The target was a GNAT family acetyltransferase from Halobacteria.

Target sequence: MTDLLESSSLSVRRVEQADAPALATLYRRAYQTAADEGFPSNMVDIEADTVSSWLERDATTILAETEADTPIGTARLLEERDVPYAERLAVDPDWQGQGIGAQLMDQLESIAQEKGYDRVQLSTYTGHPFLLEWYRNRGYERTETREVADRPYDMCSMEKPL

Starting nanobody, numbered sequentially along the chain: QVQLVESGGGSVQAGGSLRLSCAASGRTIIPAVRAWFRQAPGKERENVAVIRVILETTYYAESVKGRFTISRDNAKNTVYLQMNSLKPEDTAVYYCAANTKGSRYPGLPEAYSYWGQGTQVTVSS

Computed backbone of the complex, before any changes:
Amino acid sequence: MTDLLESSSLSVRRVEQADAPALATLYRRAYQTAADEGFPSNMVDIEADTVSSWLERDATTILAETEADTPIGTARLLEERDVPYAERLAVDPDWQGQGIGAQLMDQLESIAQEKGYDRVQLSTYTGHPFLLEWYRNRGYERTETREVADRPYDMCSMEKPL
Amino acid sequence: QVQLVESGGGSVQAGGSLRLSCAASGRTIIPAVRAWFRQAPGKERENVAVIRVILETTYYAESVKGRFTISRDNAKNTVYLQMNSLKPEDTAVYYCAANTKGSRYPGLPEAYSYWGQGTQVTVSS
């Protein structure tokens, strides 16, 4: 037995339709943390069929997994328009605080750059205790585009040149 | 804390084949780009092949194009370099490399933050 080195590593891949149930579970778990912090959304109850319908859109959705194929994080790049939109970043609560969210964003930005896009857009909670600054530290700047929100919190749009 | 470990090096006659492997372990690192470099005695380290993880696009140095193939095993976060039709000038220490961010210039060593310790490949005439 043994190993010359610790064998654990994380991998990332494109999501397929069959992954919809696993994604739904990951979204529900991750967004429950946001809801507990004052940012409730329908994501805490997202169903696999709804996720399956999202996977039909013009988008690149990625999934990070442990060596045992346990899903731990996901993000997607919506490519319906001339400027791609990063959305649905989620990291399993047991894995938060370990830089996985940053690495998933790095993946989306790299995908956008390789496909020839010159910037990436996203939206985030205006009142979140750290997310707005976190994206700013990644090179995103708040834009003047107003976000239409129907929730008990405000959202703002941000954009990063590639 | 991140370990990239190369294996599969060795000695082979010209015209032969070798397959190098590079396994990543030891941390919560999710590479966006993986690459192979090589360094012959007295020379600068040079890029041999690159693979971008999600889009699976590849790049090869002109000197190895058509003879070497980079590939990845999604399940094991392992990359391979299949080296066919080996020549004495392929003799070098081969290093695998990785980074969590993509780069516009993935053939440059500066694009990579994580490196293996290297494996020797020797091709005799």

Every structure and binding outcome described here was predicted computationally, not measured.

## Variant 1: P31F

In the binder's CDR1, P31 hydrogen-bonded through its backbone to target Q107. Replacing it with phenylalanine increased predicted affinity, and this variant became the reference. F31 kept that bond, while binder I30 lost its own to Q107. The contacts did not explain the gain, though removing proline may have relaxed the loop.

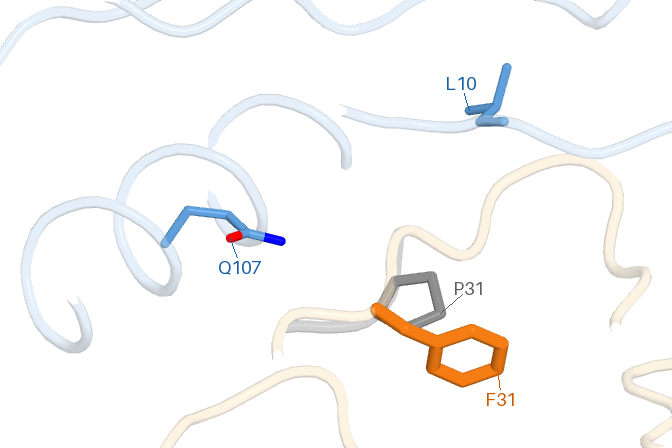
P31F near target L10 and Q107, with the old side chain gray, the new one orange and target residues blue. Here and below, any dashes link polar atoms that lie close in one sampled model; only those that persist from model to model count as bonds in the text.

## Variant 2: R27L, I30Q, L55N

In CDR1, R27 grazed the target around L10, and I30 lay against target L10, V12 and Q103. L55 in CDR2 contacted target I111, E114 and K115. Predicted affinity decreased sharply, and no reliable binding arrangement emerged. Polar side chains at 30 and 55 may have suited these partly hydrophobic patches poorly, but no replacement was tested alone.

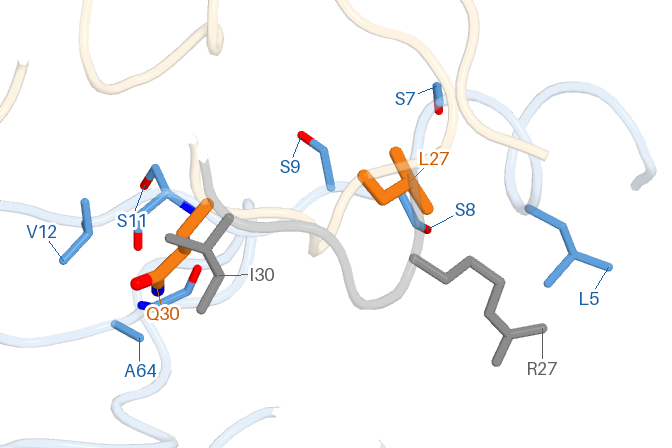
I30Q and R27L overlaid on the reference pose, near target L5, S8 and V12.

## Variant 3: I29V, I54V, L108E

I29 in CDR1 brushed target L10 and Q103, I54 in CDR2 rested against target V12, R13, R14, I62 and I111, and L108 in CDR3 had no lasting contact. Predicted affinity was essentially unchanged, so the reference stood. V29 and E108 remained peripheral, and V54 lost only R13, suggesting that valine covered the hydrophobic patch adequately.

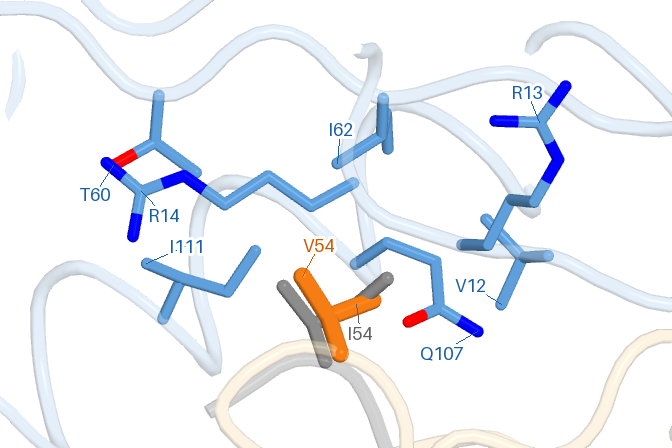
I54V beside target V12, R13, R14, I62 and I111.

## Variant 4: L55Y, T100V

L55 lay against target I111, E114 and K115, while T100 in CDR3 skimmed target Q103 and D106. A large decrease in predicted affinity followed. Y55 left E114, reached target R14 and hydrogen-bonded to target T60 and K115; V100 grazed only D106. Binder R52 lost its salt bridge to E114. The bulky ring may have displaced CDR2, although T100V could also have contributed.

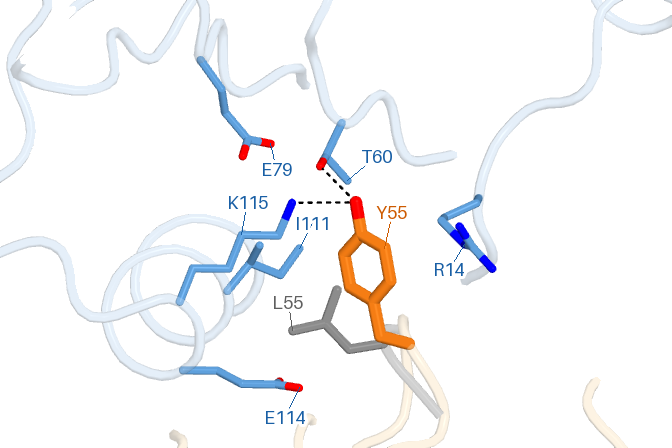
L55Y among target R14, T60, I111, E114 and K115.

## Variant 5: T28S, I29D, T100N

T28 in CDR1 touched target Q98 and bonded through its backbone to target Q103, which I29 and T100 both brushed. Predicted affinity decreased steeply, and the complex could not be modelled with confidence. A charge near hydrophobic target L10 may have been costly, but the effects were inseparable.

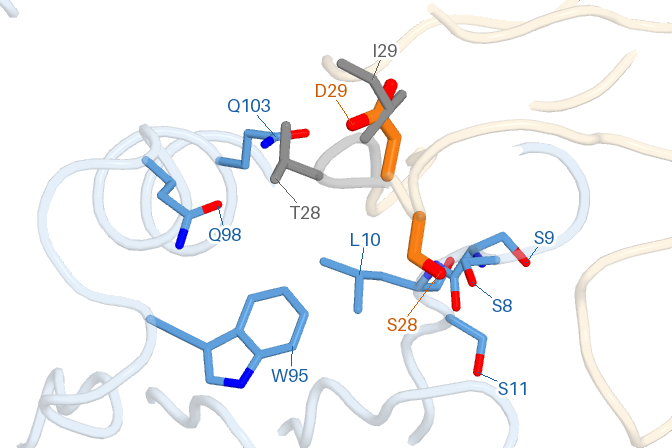
T28S and I29D overlaid on the reference pose, near target L10, Q98 and Q103.

## Variant 6: I29V

I29 made only glancing contact with target L10 and Q103. Shortening it left predicted affinity about level, and the reference was retained. V29 touched the same residues just as lightly, so the extra methyl group probably mattered little.

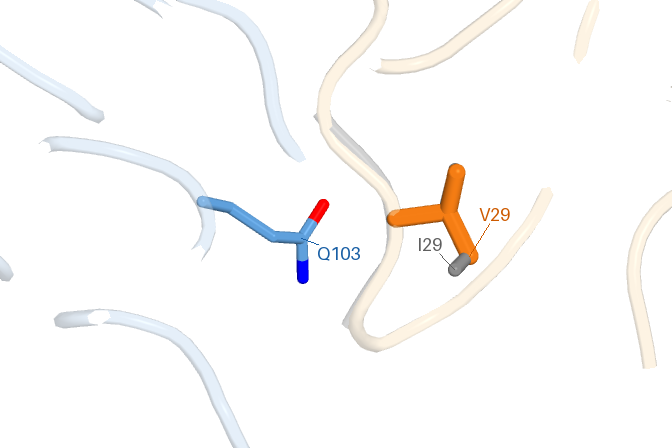
I29V near target Q103.

## Variant 7: R52Y, G102Q

R52 in CDR2 formed a salt bridge with target E114, and the backbone of G102 in CDR3 bonded to target S110. Together, the replacements decreased predicted affinity. Y52 still touched E114, without the charge pairing. Q102 bonded to E114 but lost the backbone bond to S110, and binder R104 left target Q113. Glutamine may have been too long to keep CDR3 against this helix, though R52Y was not separately assessed.

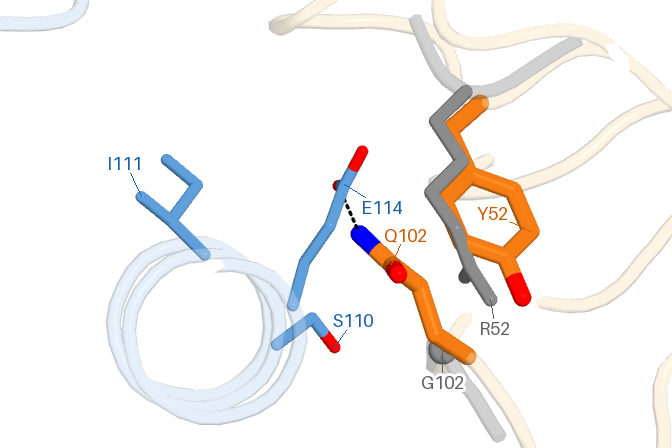
G102Q and R52Y beside target S110, I111 and E114.

## Variant 8: K101M

K101 in CDR3 lay against target D106. With methionine there, predicted affinity decreased markedly. M101 still touched D106, and binder I30 even gained contact with target Q107. The likely cost was the lost positive charge near acidic D106, although no salt bridge had been modelled.

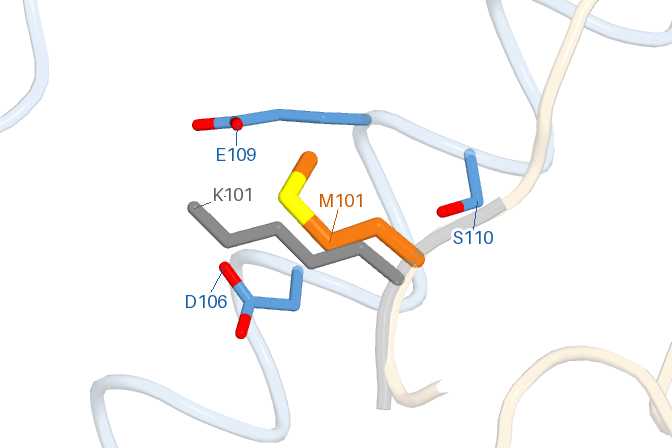
K101M near target D106, E109 and S110.

## Variant 9: G26R, G102K, R104K

G26 in CDR1 shared a backbone hydrogen bond with target S8, and G102 bonded to target S110. R104 in CDR3 touched target Q113 and bonded to the backbone of target L162. The variant showed a large decrease in predicted affinity, with its placement uncertain. Long side chains may have crowded the close backbone approaches at both glycines, but R104K could have shared the blame.

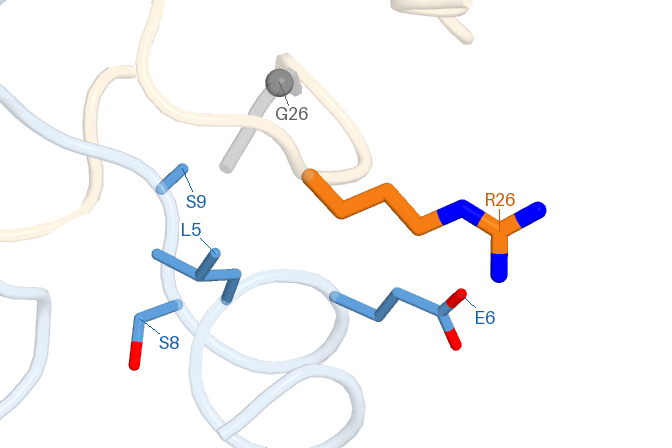
G26R near target L5, E6, S8 and S9.

## Variant 10: A32I

A32 in CDR1 only just reached target Q107. Predicted affinity held roughly steady, and the replacement was not kept. I32 contacted Q107 more fully, and the backbone bond to that residue shifted from binder F31 to I30. With other nearby contacts also exchanged, gains and losses apparently balanced.

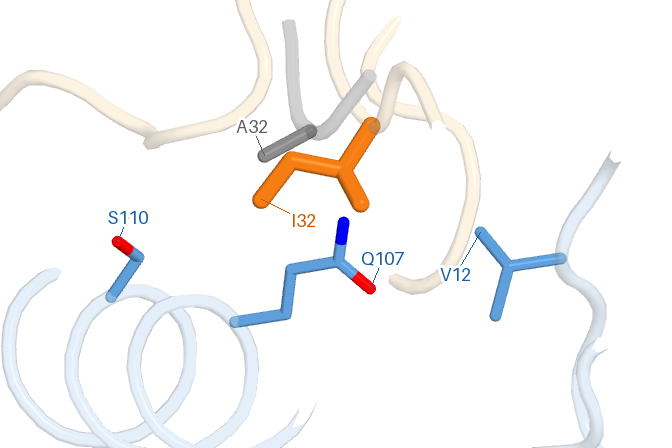
A32I near target V12, Q107 and S110.

## Variant 11: I30L, I54V, G102S

I30 contacted target L10, V12 and Q103, I54 covered the patch around target I62 and I111, and G102 bonded to target S110. Predicted affinity increased, making this variant the reference.

L30 traded V12 for target S11 and A64, and its backbone bonded to target Q107 as well as Q103. V54 again lost target R13. S102 kept the S110 bond and added bonds to target Q113 and E114, while binder R52 lost its E114 salt bridge. Binder framework residue N74 gained a bond to S11. Since I54V had appeared in a neutral variant, a better leucine fit or serine's compact polar side chain more likely supplied the gain.

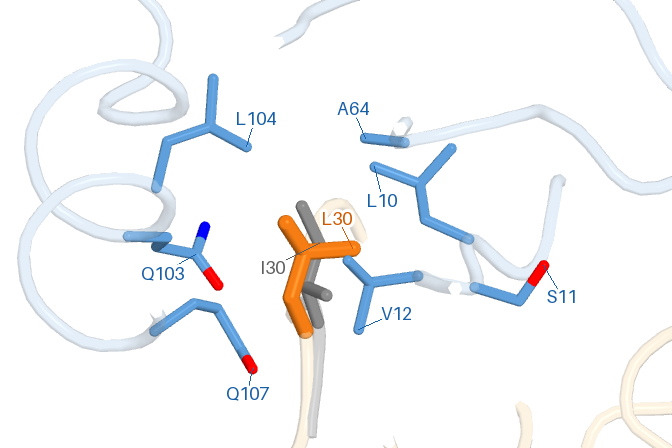
I30L among target L10, S11, V12, A64, Q103 and Q107.

## Variant 12: F31D, V54I, S103H

The F31 backbone bonded to target Q107, V54 contacted target V12, R14, I62 and I111, and S103 in CDR3 grazed target Q113. Predicted affinity decreased substantially. D31 and H103 kept their predecessors' contacts, and I54 regained target R13. However, binder L55 lost I111, N74 lost its bond to target S11, and S102 its backbone bond to Q113. Aspartate may have been unfavorable against this acidic target, but no single cause was established.

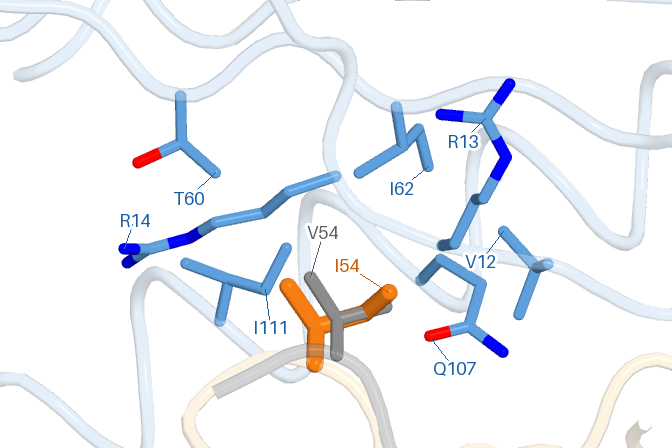
V54I beside target V12, R13, R14, I62 and I111.

## Variant 13: T28G, R52F

T28 touched target L10 and bonded through its backbone to target Q103, while R52 lay against target E114. The pair increased predicted affinity and was carried into a new reference. G28 kept only the backbone bond, F52 stayed against E114, and binder S102 gained a bond to the backbone of target S110. Glycine may have let CDR1 settle, and arginine, already without its salt bridge, may have had little left to offer.

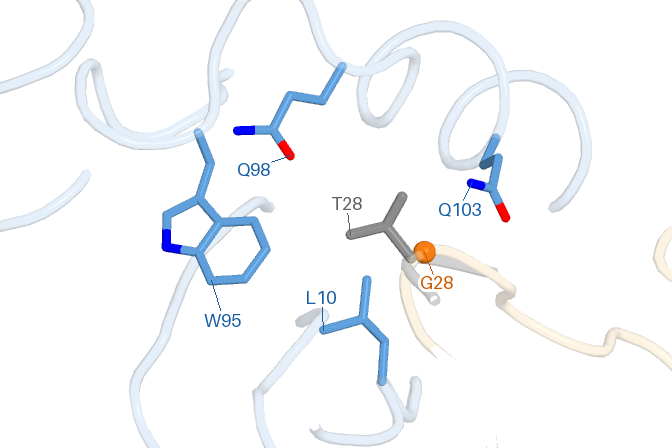
T28G near target L10, W95, Q98 and Q103.

## Variant 14: I29V, R34M

In CDR1, I29 brushed target L10 and Q103, and R34 had no persistent target contact. No appreciable change in predicted affinity resulted, and the reference stayed. Both positions remained peripheral, probably explaining the tolerance. In the binder framework, R72 gained a bond to target V12 as N74 lost one to target S11.

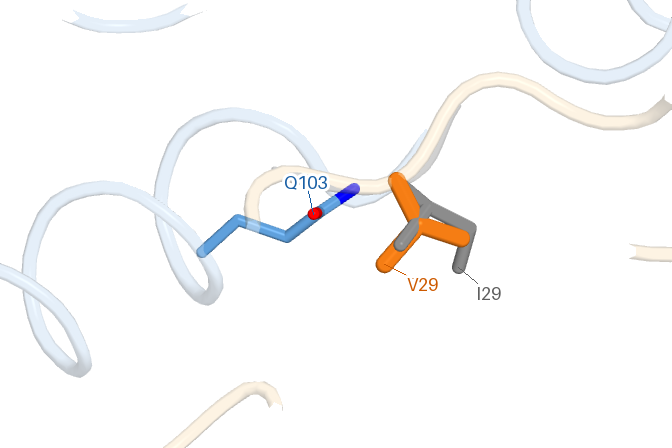
I29V near target Q103.

## Variant 15: A32Q

A32 lightly touched target Q107, S110 and E114. Glutamine caused a large decrease in predicted affinity. Q32 bonded to S110 and the backbone of target D106, but binder S102 lost its bonds to target Q113, E114 and the S110 backbone, despite gaining another to S110. Isoleucine had been tolerated in an earlier reference, so the longer, polar glutamine may have competed with CDR3 for this helix.

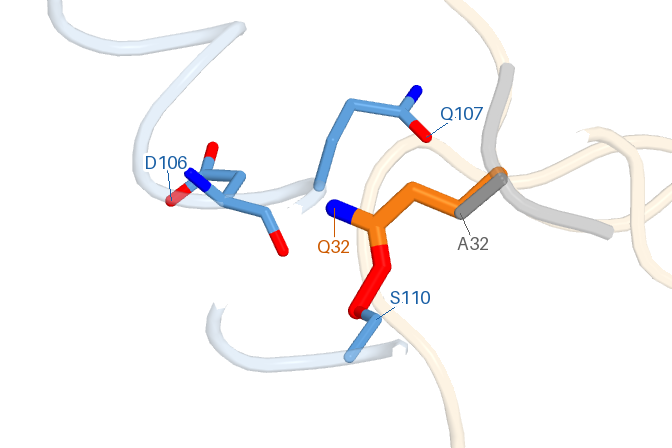
A32Q near target D106, Q107 and S110.

## Final design

Variant 13 was the best overall, carrying T28G, I30L, P31F, R52F, I54V and G102S. Its predicted affinity was far above that of the start, and its interface was modelled confidently.

Final sequence: QVQLVESGGGSVQAGGSLRLSCAASGRGILFAVRAWFRQAPGKERENVAVIFVVLETTYYAESVKGRFTISRDNAKNTVYLQMNSLKPEDTAVYYCAANTKSSRYPGLPEAYSYWGQGTQVTVSS

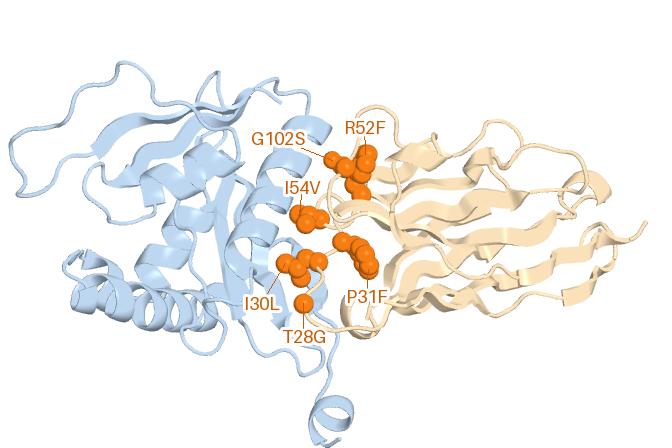
The final complex, with the target pale blue, the binder pale orange and side chains differing from the start as orange spheres.

The predictions favored moderately sized hydrophobic side chains at binder positions 30, 54 and 55, covering target L10, V12, I62, A64 and I111. Along the target's Q103–K115 helical stretch, they favored backbone bonds from binder positions 28, 30 and 31, lysine at 101 beside target D106, and serine at 102 reaching target S110, Q113 and E114. The best design also had glycine at 28, phenylalanine at 31 and 52, and R104 against target Q113; a salt bridge from 52 was dispensable.

The clearest replacements to avoid were K101M and A32Q, which each lowered predicted affinity alone. Evidence from combinations also argued against polar residues at 30, asparagine or tyrosine at 55, aspartate at 29 or 31, and long side chains at 26 or 102. Extra hydrogen bonds offered no predicted benefit when they came with the loss of established ones.